# Side-chain swaps in an antibody Fv against Capnocytophaga RecA

Target, recombinase RecA from Capnocytophaga (possibly a single domain): MSFTTQQRKELTALKGIGDVFVTRLEQMGLDSVDKLAEASVDFILSAGAAITKSTCYKNSPQARKAAEEAIYWATEKLKKENVT

Starting Fv: VH: QVQLVESGGGVVRPGRSLRLSCAASGFTFSQHSMNWVRQAPGKGLEWVAYIFSTGDMIYYRDSVKGRFTISRDDSKNTLYLQMNSLRTEDTAVYYCARDEPVYDSRGIIAYVMDVWGLGTTVTVSS VL: DIVMTQSPLSLSVTPGEPASISCRSSQSLLFVRGLIFLDWYLQKPGHSPQLLIYLASNRFSGVPDRFSGSGSGTEYTLKISRVEAEDVGVYYCMQDRQYPITFGQGTKLEIK

Modelled complex:
Amino acid sequence: MSFTTQQRKELTALKGIGDVFVTRLEQMGLDSVDKLAEASVDFILSAGAAITKSTCYKNSPQARKAAEEAIYWATEKLKKENVT
Amino acid sequence: QVQLVESGGGVVRPGRSLRLSCAASGFTFSQHSMNWVRQAPGKGLEWVAYIFSTGDMIYYRDSVKGRFTISRDDSKNTLYLQMNSLRTEDTAVYYCARDEPVYDSRGIIAYVMDVWGLGTTVTVSS
Amino acid sequence: DIVMTQSPLSLSVTPGEPASISCRSSQSLLFVRGLIFLDWYLQKPGHSPQLLIYLASNRFSGVPDRFSGSGSGTEYTLKISRVEAEDVGVYYCMQDRQYPITFGQGTKLEIK
């Protein structure tokens, strides 16, 4: 029910993604590669705004970029695994 | 202006090595995943290797695994392809290409090879 | 590996007439959320490839509206409604649904 140590290391290497951001992904239920690849940017921003209780969060270009990078990482992971 | 320029091609005998470079300009190189794609003389396009923007995710076509190494140096805005144990079937023009975000009609993000370099020629012959 | 098969491999078209190129994949290119990882490229003589269509049916920025893409599953089509002299070159379909990324054989388009 959470990212592995290696997955968490890879995610936190993404631009704009720290340990807190990955914890937020898990809190909103995006706790696996499959689920993260299926997420929308708008969902991550809205759920993040609710968790942080900050309306500024969902309008942040930095938060949008981070969500895009997280989804991209997950998408490329699934392509290698050849999931059907 | 976004630009990719390959270099390091040449004529070598089988079993030798070459290192290709791809110099990037006009964009934030560290934010883009990169590909190498090759084209043998008179033939179609063939994907070779991929490196994720962080360098953590790397994929190769089977015929080059163990012989070729893709790498990046973000401080120099440069992508590399180290080619060891070259074979005659590696003879091709080698292109680098960047991945760029695009959106479908519903606004769902995906990534495409939008900018390609001019290519550098590698000839492996006896 | 996903095999991409194009037809025809060569096409000679009178200027102003339509052209159609087919691409078949050995497996579905459908991904989550209904994304279809099929792109079309044009390689003009003496040039590097350029992106035309992405995700099966979306025109890339700057591509004329005479180009259109369609298809789903394992069968895809690129259409040019009115061929112009500048459209000469080799057209490739490509999948990046899974690694390794693979291309079709190419379709050479010429003007009569």
């Amino acid at each position: 029910m959470s990212f592995t140590t290696q997955q968490r290391k890879e995610l936190t290497a993404l631009k704009g993604i720290g340990d807190v951001f990955v914890t937020r992904l898990e809190q909103m239920g995006l706790d696996s590669v499959d689920k993260l690849a299926e997420a929308s940017v708008d969902f991550i921003l809205s759920a993040g705004a609710a968790i942080t209780k900050s309306t500024c969060y969902k309008n942040s270009p930095q938060a949008r970029k981070a969500a895009e990078e997280a989804i991209y990482w997950a998408t490329e992971k699934l392509k290698k695994e050849n999931v059907t | 202006q976004v630009q990719l320029v390959e270099s390091g091609g040449g004529v070598v005998r089988p079993g030798r090595s070459l290192r290709l470079s791809c110099a990037a300009s006009g964009f934030t190189f560290s934010q883009h995943s990169m590909n190498w794609v090759r084209q043998a003389p008179g033939k179609g396009l063939e994907w070779v290797a991929y490196i994720f923007s962080t360098g953590d995710m790397i994929y190769y076509r089977d015929s080059v695994k163990g012989r070729f190494t893709i790498s990046r140096d973000d401080s120099k805005n440069t992508l590399y392809l180290q080619m060891n144990s070259l074979r005659t079937e590696d003879t091709a023009v080698y292109y680098c290409a960047r991945d760029e975000p695009v959106y479908d009609s519903r606004g769902i993000i995906a990534y495409v090879m939008d900018v390609w370099g001019l290519g550098t020629t590698v000839t492996v012959s006896s | 590996d996903i095999v991409m098969t194009q037809s025809p491999l060569s096409l000679s078209v009178t200027p102003g007439e339509p052209a159609s190129i087919s691409c078949r994949s050995s497996q579905s290119l459908l991904f989550v959320r209904g994304l279809i990882f099929l792109d079309w490229y044009l390689q003009k003589p003496g040039h590097s490839p350029q992106l035309l269509i992405y995700l099966a049916s979306n025109r890339f920025s700057g591509v004329p509206d005479r180009f259109s893409g369609s298809g789903s599953g394992t069968e895809y089509t690129l259409k040019i409604s009115r061929v112009e002299a500048e459209d000469v070159g080799v057209y490739y379909c490509m999948q990046d649904r899974q690694y390794p990324i693979t291309f079709g054989q190419g379709t050479k388009l010429e003007i009569k």

The site is mostly helical. It centres on target residues E68 to K80, where Y72 and W73 lie among glutamates and lysines, and extends to patches around E10 and E38. Antibody residues are labelled VH or VL, and numbering is sequential along each chain. The structures and binding effects described here, however plausible, are computed rather than measured. Each mutant is compared with the parent, the best design up to that point.

## VH Y50R

VH Y50, in CDR-H2, hydrogen-bonds to target Y72 and rests against E76. Given Y50R, the mutant is expected to roughly equal the parent in binding, and the parent stays. The arginine forms a salt bridge with target E76 but loses the Y72 bond and lies near the like-charged K79. These effects may cancel.

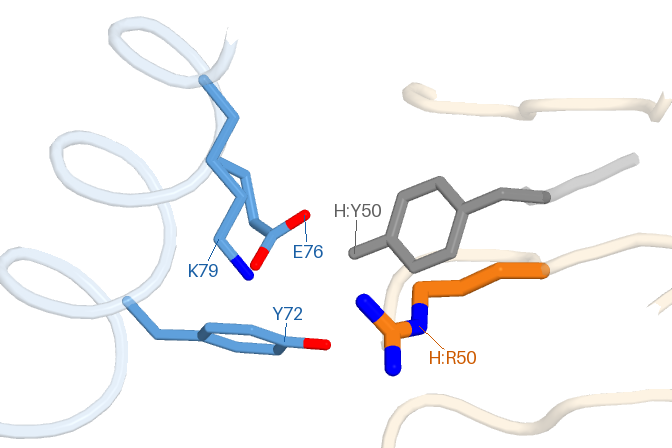
VH Y50R with target Y72, E76 and K79, showing the old side chain in gray, the new one in orange and target residues in blue. In every panel, a dashed line is a polar contact in that particular model; the description keeps to bonds found in a majority of the models.

## VL R33F

VL R33, in CDR-L1, lies against target E38 and hydrogen-bonds to the A39 backbone. When R33F is introduced, the predicted complex is weaker, and the swap is dropped. The mutant has no reliable binding geometry. A rigid, uncharged ring may suit this acidic patch less well than a flexible chain.

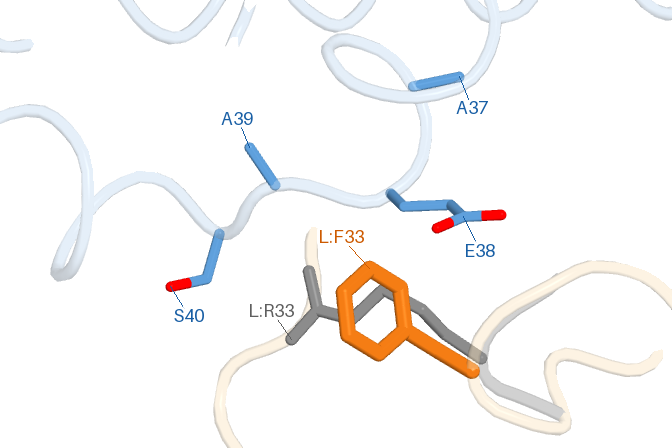
VL R33F beside target A37, E38, A39 and S40.

## VL R33L

Leucine replaces the same VL arginine at target E38 and A39. In comparison to the parent, the binder carrying R33L shows essentially no change in predicted affinity, and arginine is retained. Leucine keeps the E38 contact without the backbone bond, which suggests that aliphatic packing suffices here even without a charge.

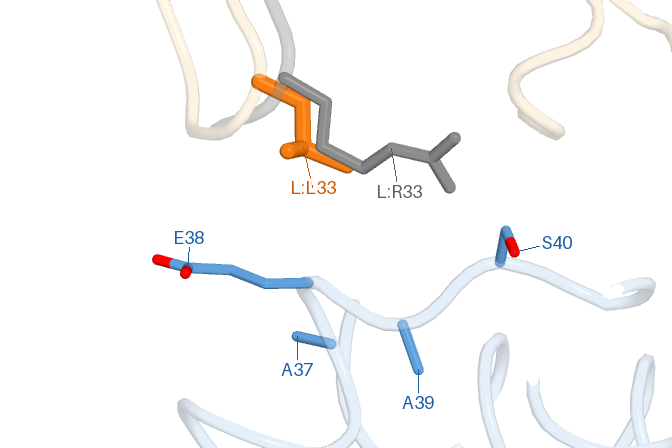
VL R33L beside target residues A37 to S40.

## VL F31Q

VL F31, in CDR-L1, sits against target T75 and L78. Given F31Q, the mutant is expected to fall far short of the parent in binding and is discarded. Its contacts cannot be assigned with confidence, but a polar amide is probably a poor substitute for the ring on this nonpolar surface.

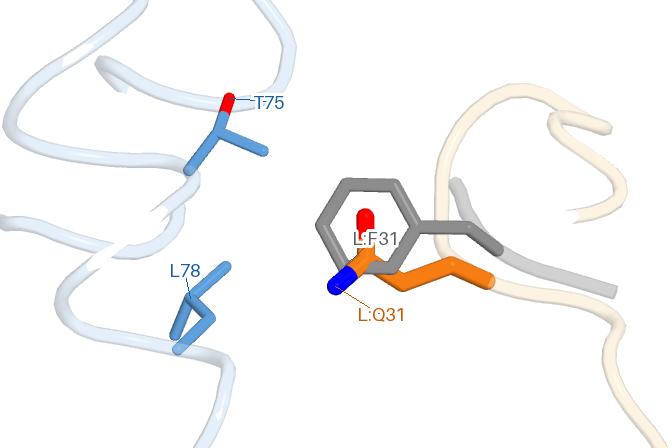
VL F31Q with target T75 and L78.

## VL F31G

This swap removes the VL side chain that meets target T75 and L78. When F31G is introduced, the modelled complex is much weaker, so phenylalanine stays. The binding geometry is again uncertain. Together with the glutamine result, this points to a need for hydrophobic bulk, although glycine may also loosen the loop.

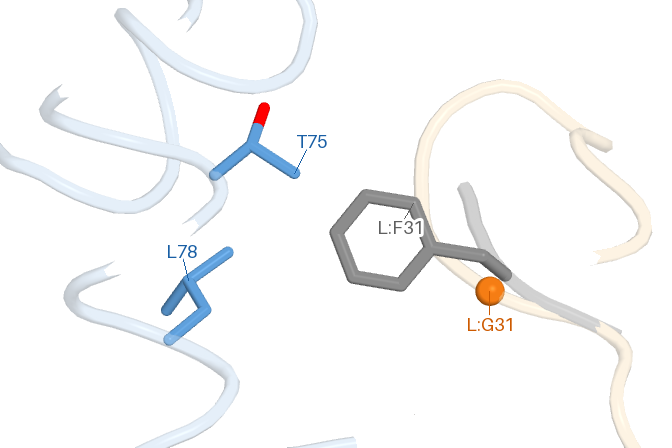
VL F31G with target T75 and L78.

## VH S33E

VH S33, in CDR-H1, touches target Y72 and hydrogen-bonds to it. In comparison to the parent, the binder carrying S33E shows a large loss of predicted affinity and is set aside. No dependable structure emerges. Glutamate may crowd target Y72 while bringing negative charge toward E69.

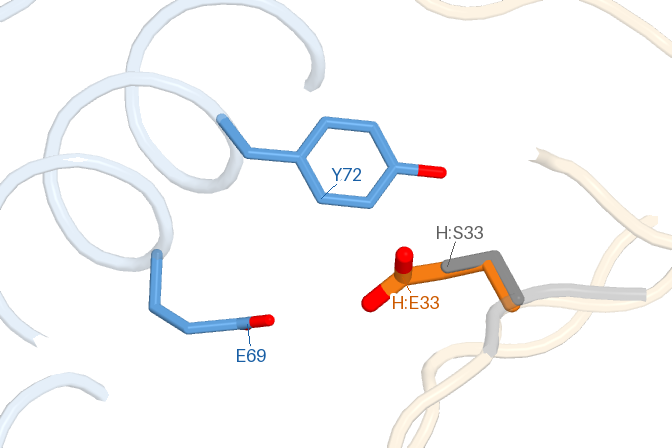
VH S33E laid onto the parent's pose, with target E69 and Y72.

## VH Y50N

Asparagine replaces the VH tyrosine that contacts target Y72 and E76. Given Y50N, the mutant is expected to fall short of the parent in binding and is not kept. Its placement on the target is unresolved. Since arginine is tolerated here, asparagine may simply be too short to reach either target residue.

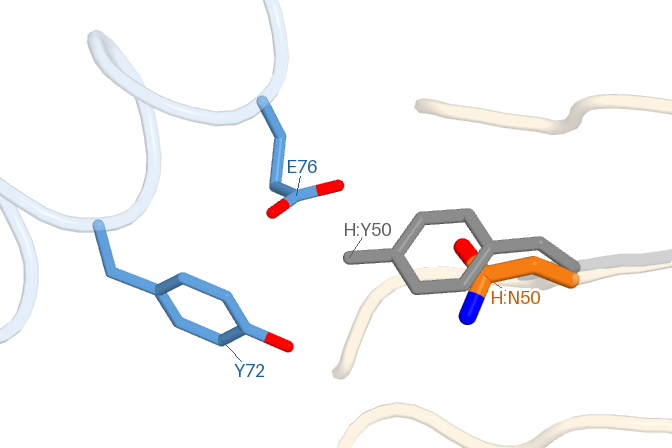
VH Y50N laid onto the parent's pose, with target Y72 and E76.

## VH Y111F

VH Y111, in CDR-H3, leans on target Y72. When Y111F is introduced, the predicted complex is about as tight as before, and the parent is unchanged. Phenylalanine preserves the contact, so the ring appears to matter more than the hydroxyl in this parent.

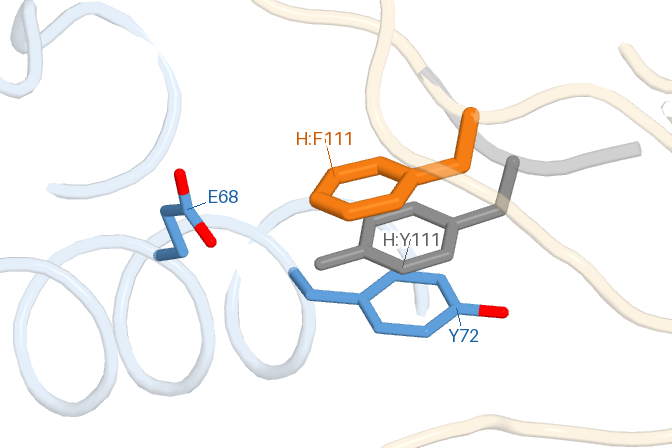
VH Y111F near target E68 and Y72.

## VH F52L

VH F52, in CDR-H2, nestles among target L14, Y72, W73 and E76. In comparison to the parent, the binder carrying F52L shows about the same computed affinity, and phenylalanine remains. Leucine holds only the Y72 contact, implying that a smaller hydrophobic group can supply the packing that matters most.

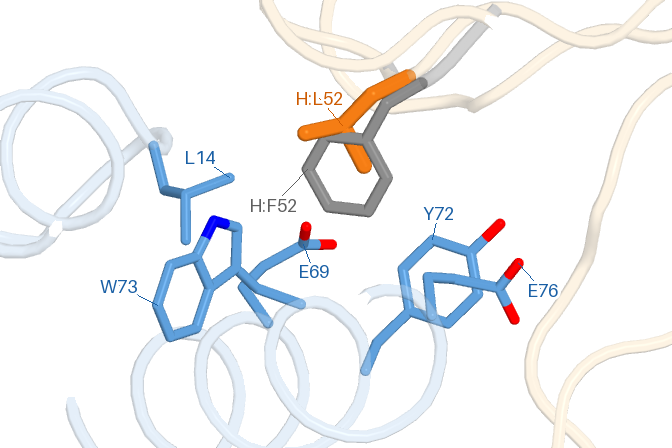
VH F52L among target L14, E69, Y72, W73 and E76.

## VH Y59F

VH Y59, in CDR-H2, hydrogen-bonds to the backbone of target E76 and lies along K80. Given Y59F, the mutant is expected to roughly match the parent in binding and is not adopted. The ring still meets K80, so the lost hydrogen bond seems to contribute little.

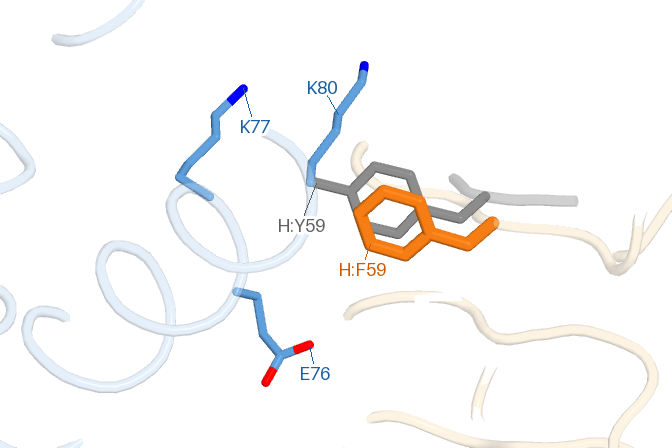
VH Y59F with target E76, K77 and K80.

## VH D56S

VH D56, in CDR-H2, contacts target E10. When D56S is introduced, the modelled complex is tighter, and this mutant becomes the parent. Serine maintains the E10 contact. Elsewhere, VL R33 gains packing against target A39, while VH S33 loses its packing against target Y72. The likeliest benefit is relief of repulsion between neighbouring carboxylates.

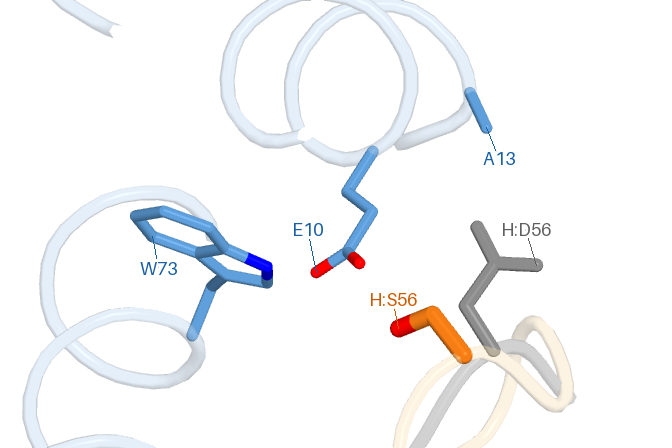
VH D56S with target E10, A13 and W73.

## VH F52G

This swap removes the VH ring lying against target L14, Y72, W73 and E76. In comparison to the parent, the binder carrying F52G shows a large drop in predicted affinity and is rejected. Its interface cannot be modelled reliably. Glycine probably leaves empty a hydrophobic space that phenylalanine or leucine fills adequately.

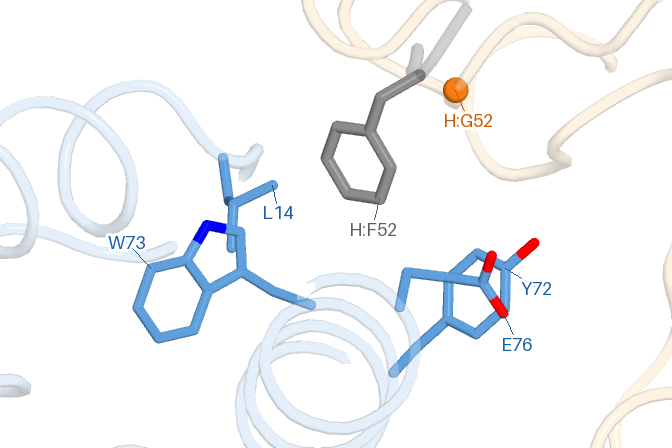
VH F52G among target L14, Y72, W73 and E76.

## VH D99R

VH D99, in CDR-H3, hydrogen-bonds to target Y72. Given D99R, the mutant is expected to surpass the parent in binding, and VH D56S+D99R is carried forward. The arginine only grazes Y72. VH S33 regains its packing on that tyrosine, and VH F52 loses contact with target E76. These contacts do not clearly explain the gain, though the charge reversal may suit the acidic surface around target E68 and E69.

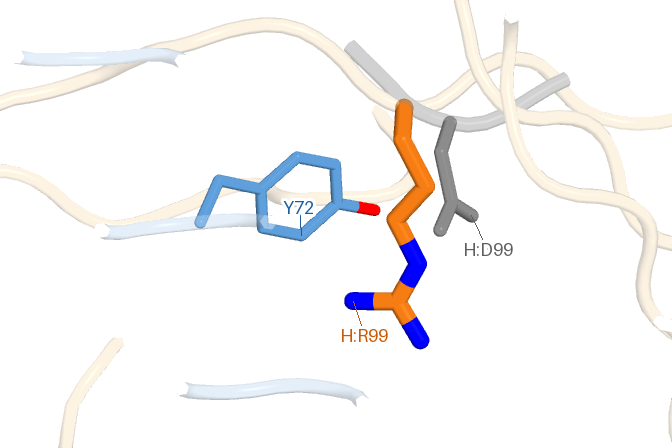
VH D99R beside target Y72.

## VH T54S

VH T54, in CDR-H2, rests on target A13 and L14 in the current parent. When T54S is introduced, the predicted complex is weaker, so threonine stays. Serine scarcely reaches either residue, although VH F52 recovers its contact with target E76. The threonine methyl group probably provides useful packing on this small hydrophobic patch.

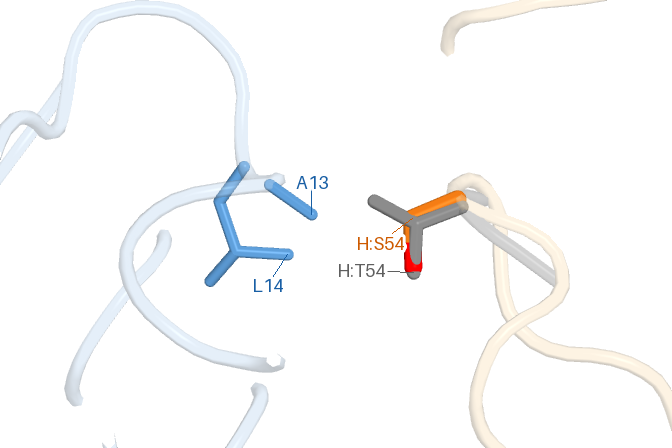
VH T54S with target A13 and L14.

## VH S30D

VH S30, in CDR-H1, has no persistent contact with the target. In comparison to the parent, the binder carrying S30D shows no appreciable change in computed affinity, and the swap is left out. Aspartate does not engage the target either, which probably explains why its charge is tolerated.

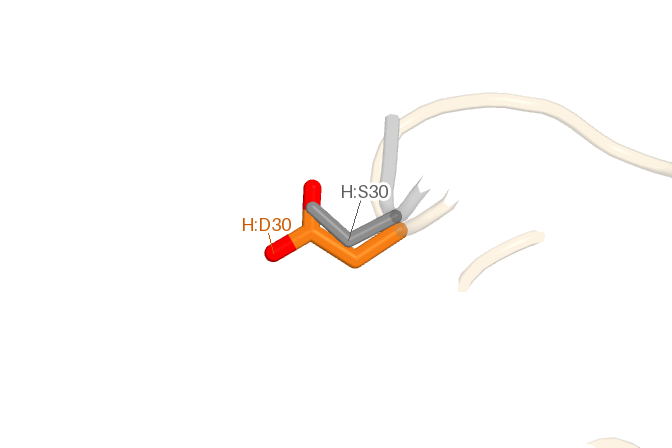
VH S30D, with no target residue close enough to be drawn.

## VH M57D

VH M57, in CDR-H2, lies across target W73, E76 and K77. Given M57D, the mutant is expected to bind far less well than the parent and is discarded. Aspartate forms a salt bridge with target K77 but sits near E10, and VH Y59 loses its bond to the target E76 backbone. Lost packing and charge repulsion apparently outweigh the new ion pair.

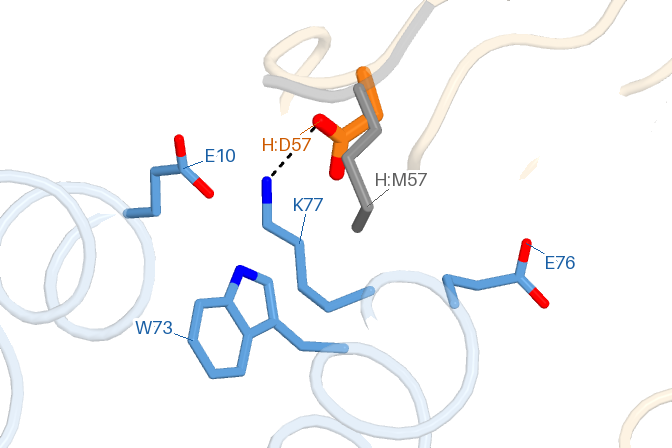
VH M57D with target E10, W73, E76 and K77.

## VH I108Q

VH I108, in CDR-H3, makes no consistent contact with the target. When I108Q is introduced, the modelled complex is tighter, and the swap is kept. Glutamine only brushes target S40, but contacts shift elsewhere. VL R33 gains packing on target I71, a hydrogen bond to T75 and another from its own backbone to E38. Meanwhile, VL F31 loses contact with target T75, and VH Y50 loses a hydrogen bond to target E76. The benefit may therefore be indirect, arising from how CDR-L1 settles on the target.

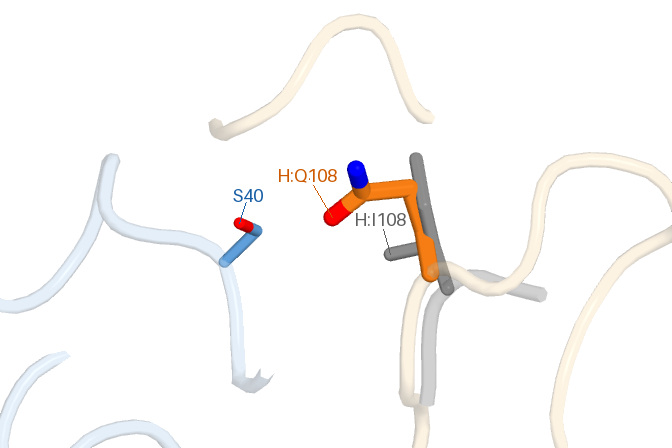
VH I108Q beside target S40.

## VH D56S+D99R+I108Q

The best design overall carries VH D56S+D99R+I108Q and an unchanged VL. It is predicted to bind far better than the starting Fv, and its interface is modelled with confidence.

Final Fv: VH: QVQLVESGGGVVRPGRSLRLSCAASGFTFSQHSMNWVRQAPGKGLEWVAYIFSTGSMIYYRDSVKGRFTISRDDSKNTLYLQMNSLRTEDTAVYYCARREPVYDSRGQIAYVMDVWGLGTTVTVSS VL: DIVMTQSPLSLSVTPGEPASISCRSSQSLLFVRGLIFLDWYLQKPGHSPQLLIYLASNRFSGVPDRFSGSGSGTEYTLKISRVEAEDVGVYYCMQDRQYPITFGQGTKLEIK

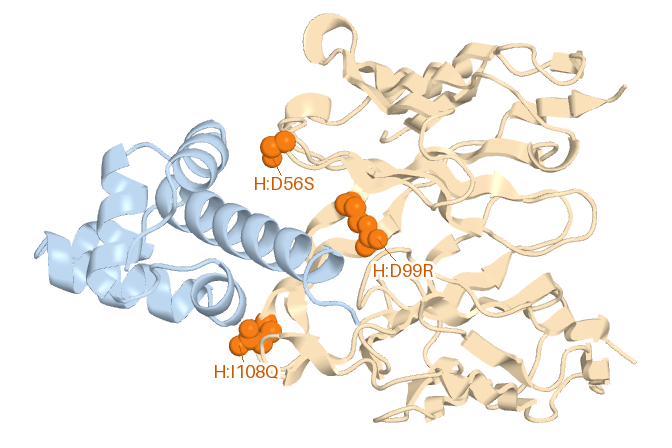
The whole final complex, with the target in pale blue, the binder in pale orange and side chains that differ from the start as orange spheres.

## What the predictions favor

The predictions favor hydrophobic coverage of the target helix from Y72 to K79. VL 31 does best with phenylalanine among the residues tried, and VH 57 prefers methionine to aspartate. VH 52 accepts phenylalanine or leucine, VH 111 accepts tyrosine or phenylalanine, and VH 54 benefits from threonine against target A13 and L14.

Among the polar contacts, the favored choices are a small serine at VH 33, a long tyrosine or arginine at VH 50, and arginine or leucine at VL 33. VH 59 can do without its hydroxyl. VL D96 and Y99 engage target K79, and VH Y103 and I109 meet target E68, but their contributions are untested.

Predicted binding also improves with neutral serine at VH 56, arginine in place of aspartate at VH 99, and glutamine at the peripheral VH 108. The choices to avoid are acidic side chains at VH 33, 56, 57 and 99, glycine at VH 52, glycine or glutamine at VL 31, shorter side chains at VH 50 and 54, and phenylalanine at VL 33.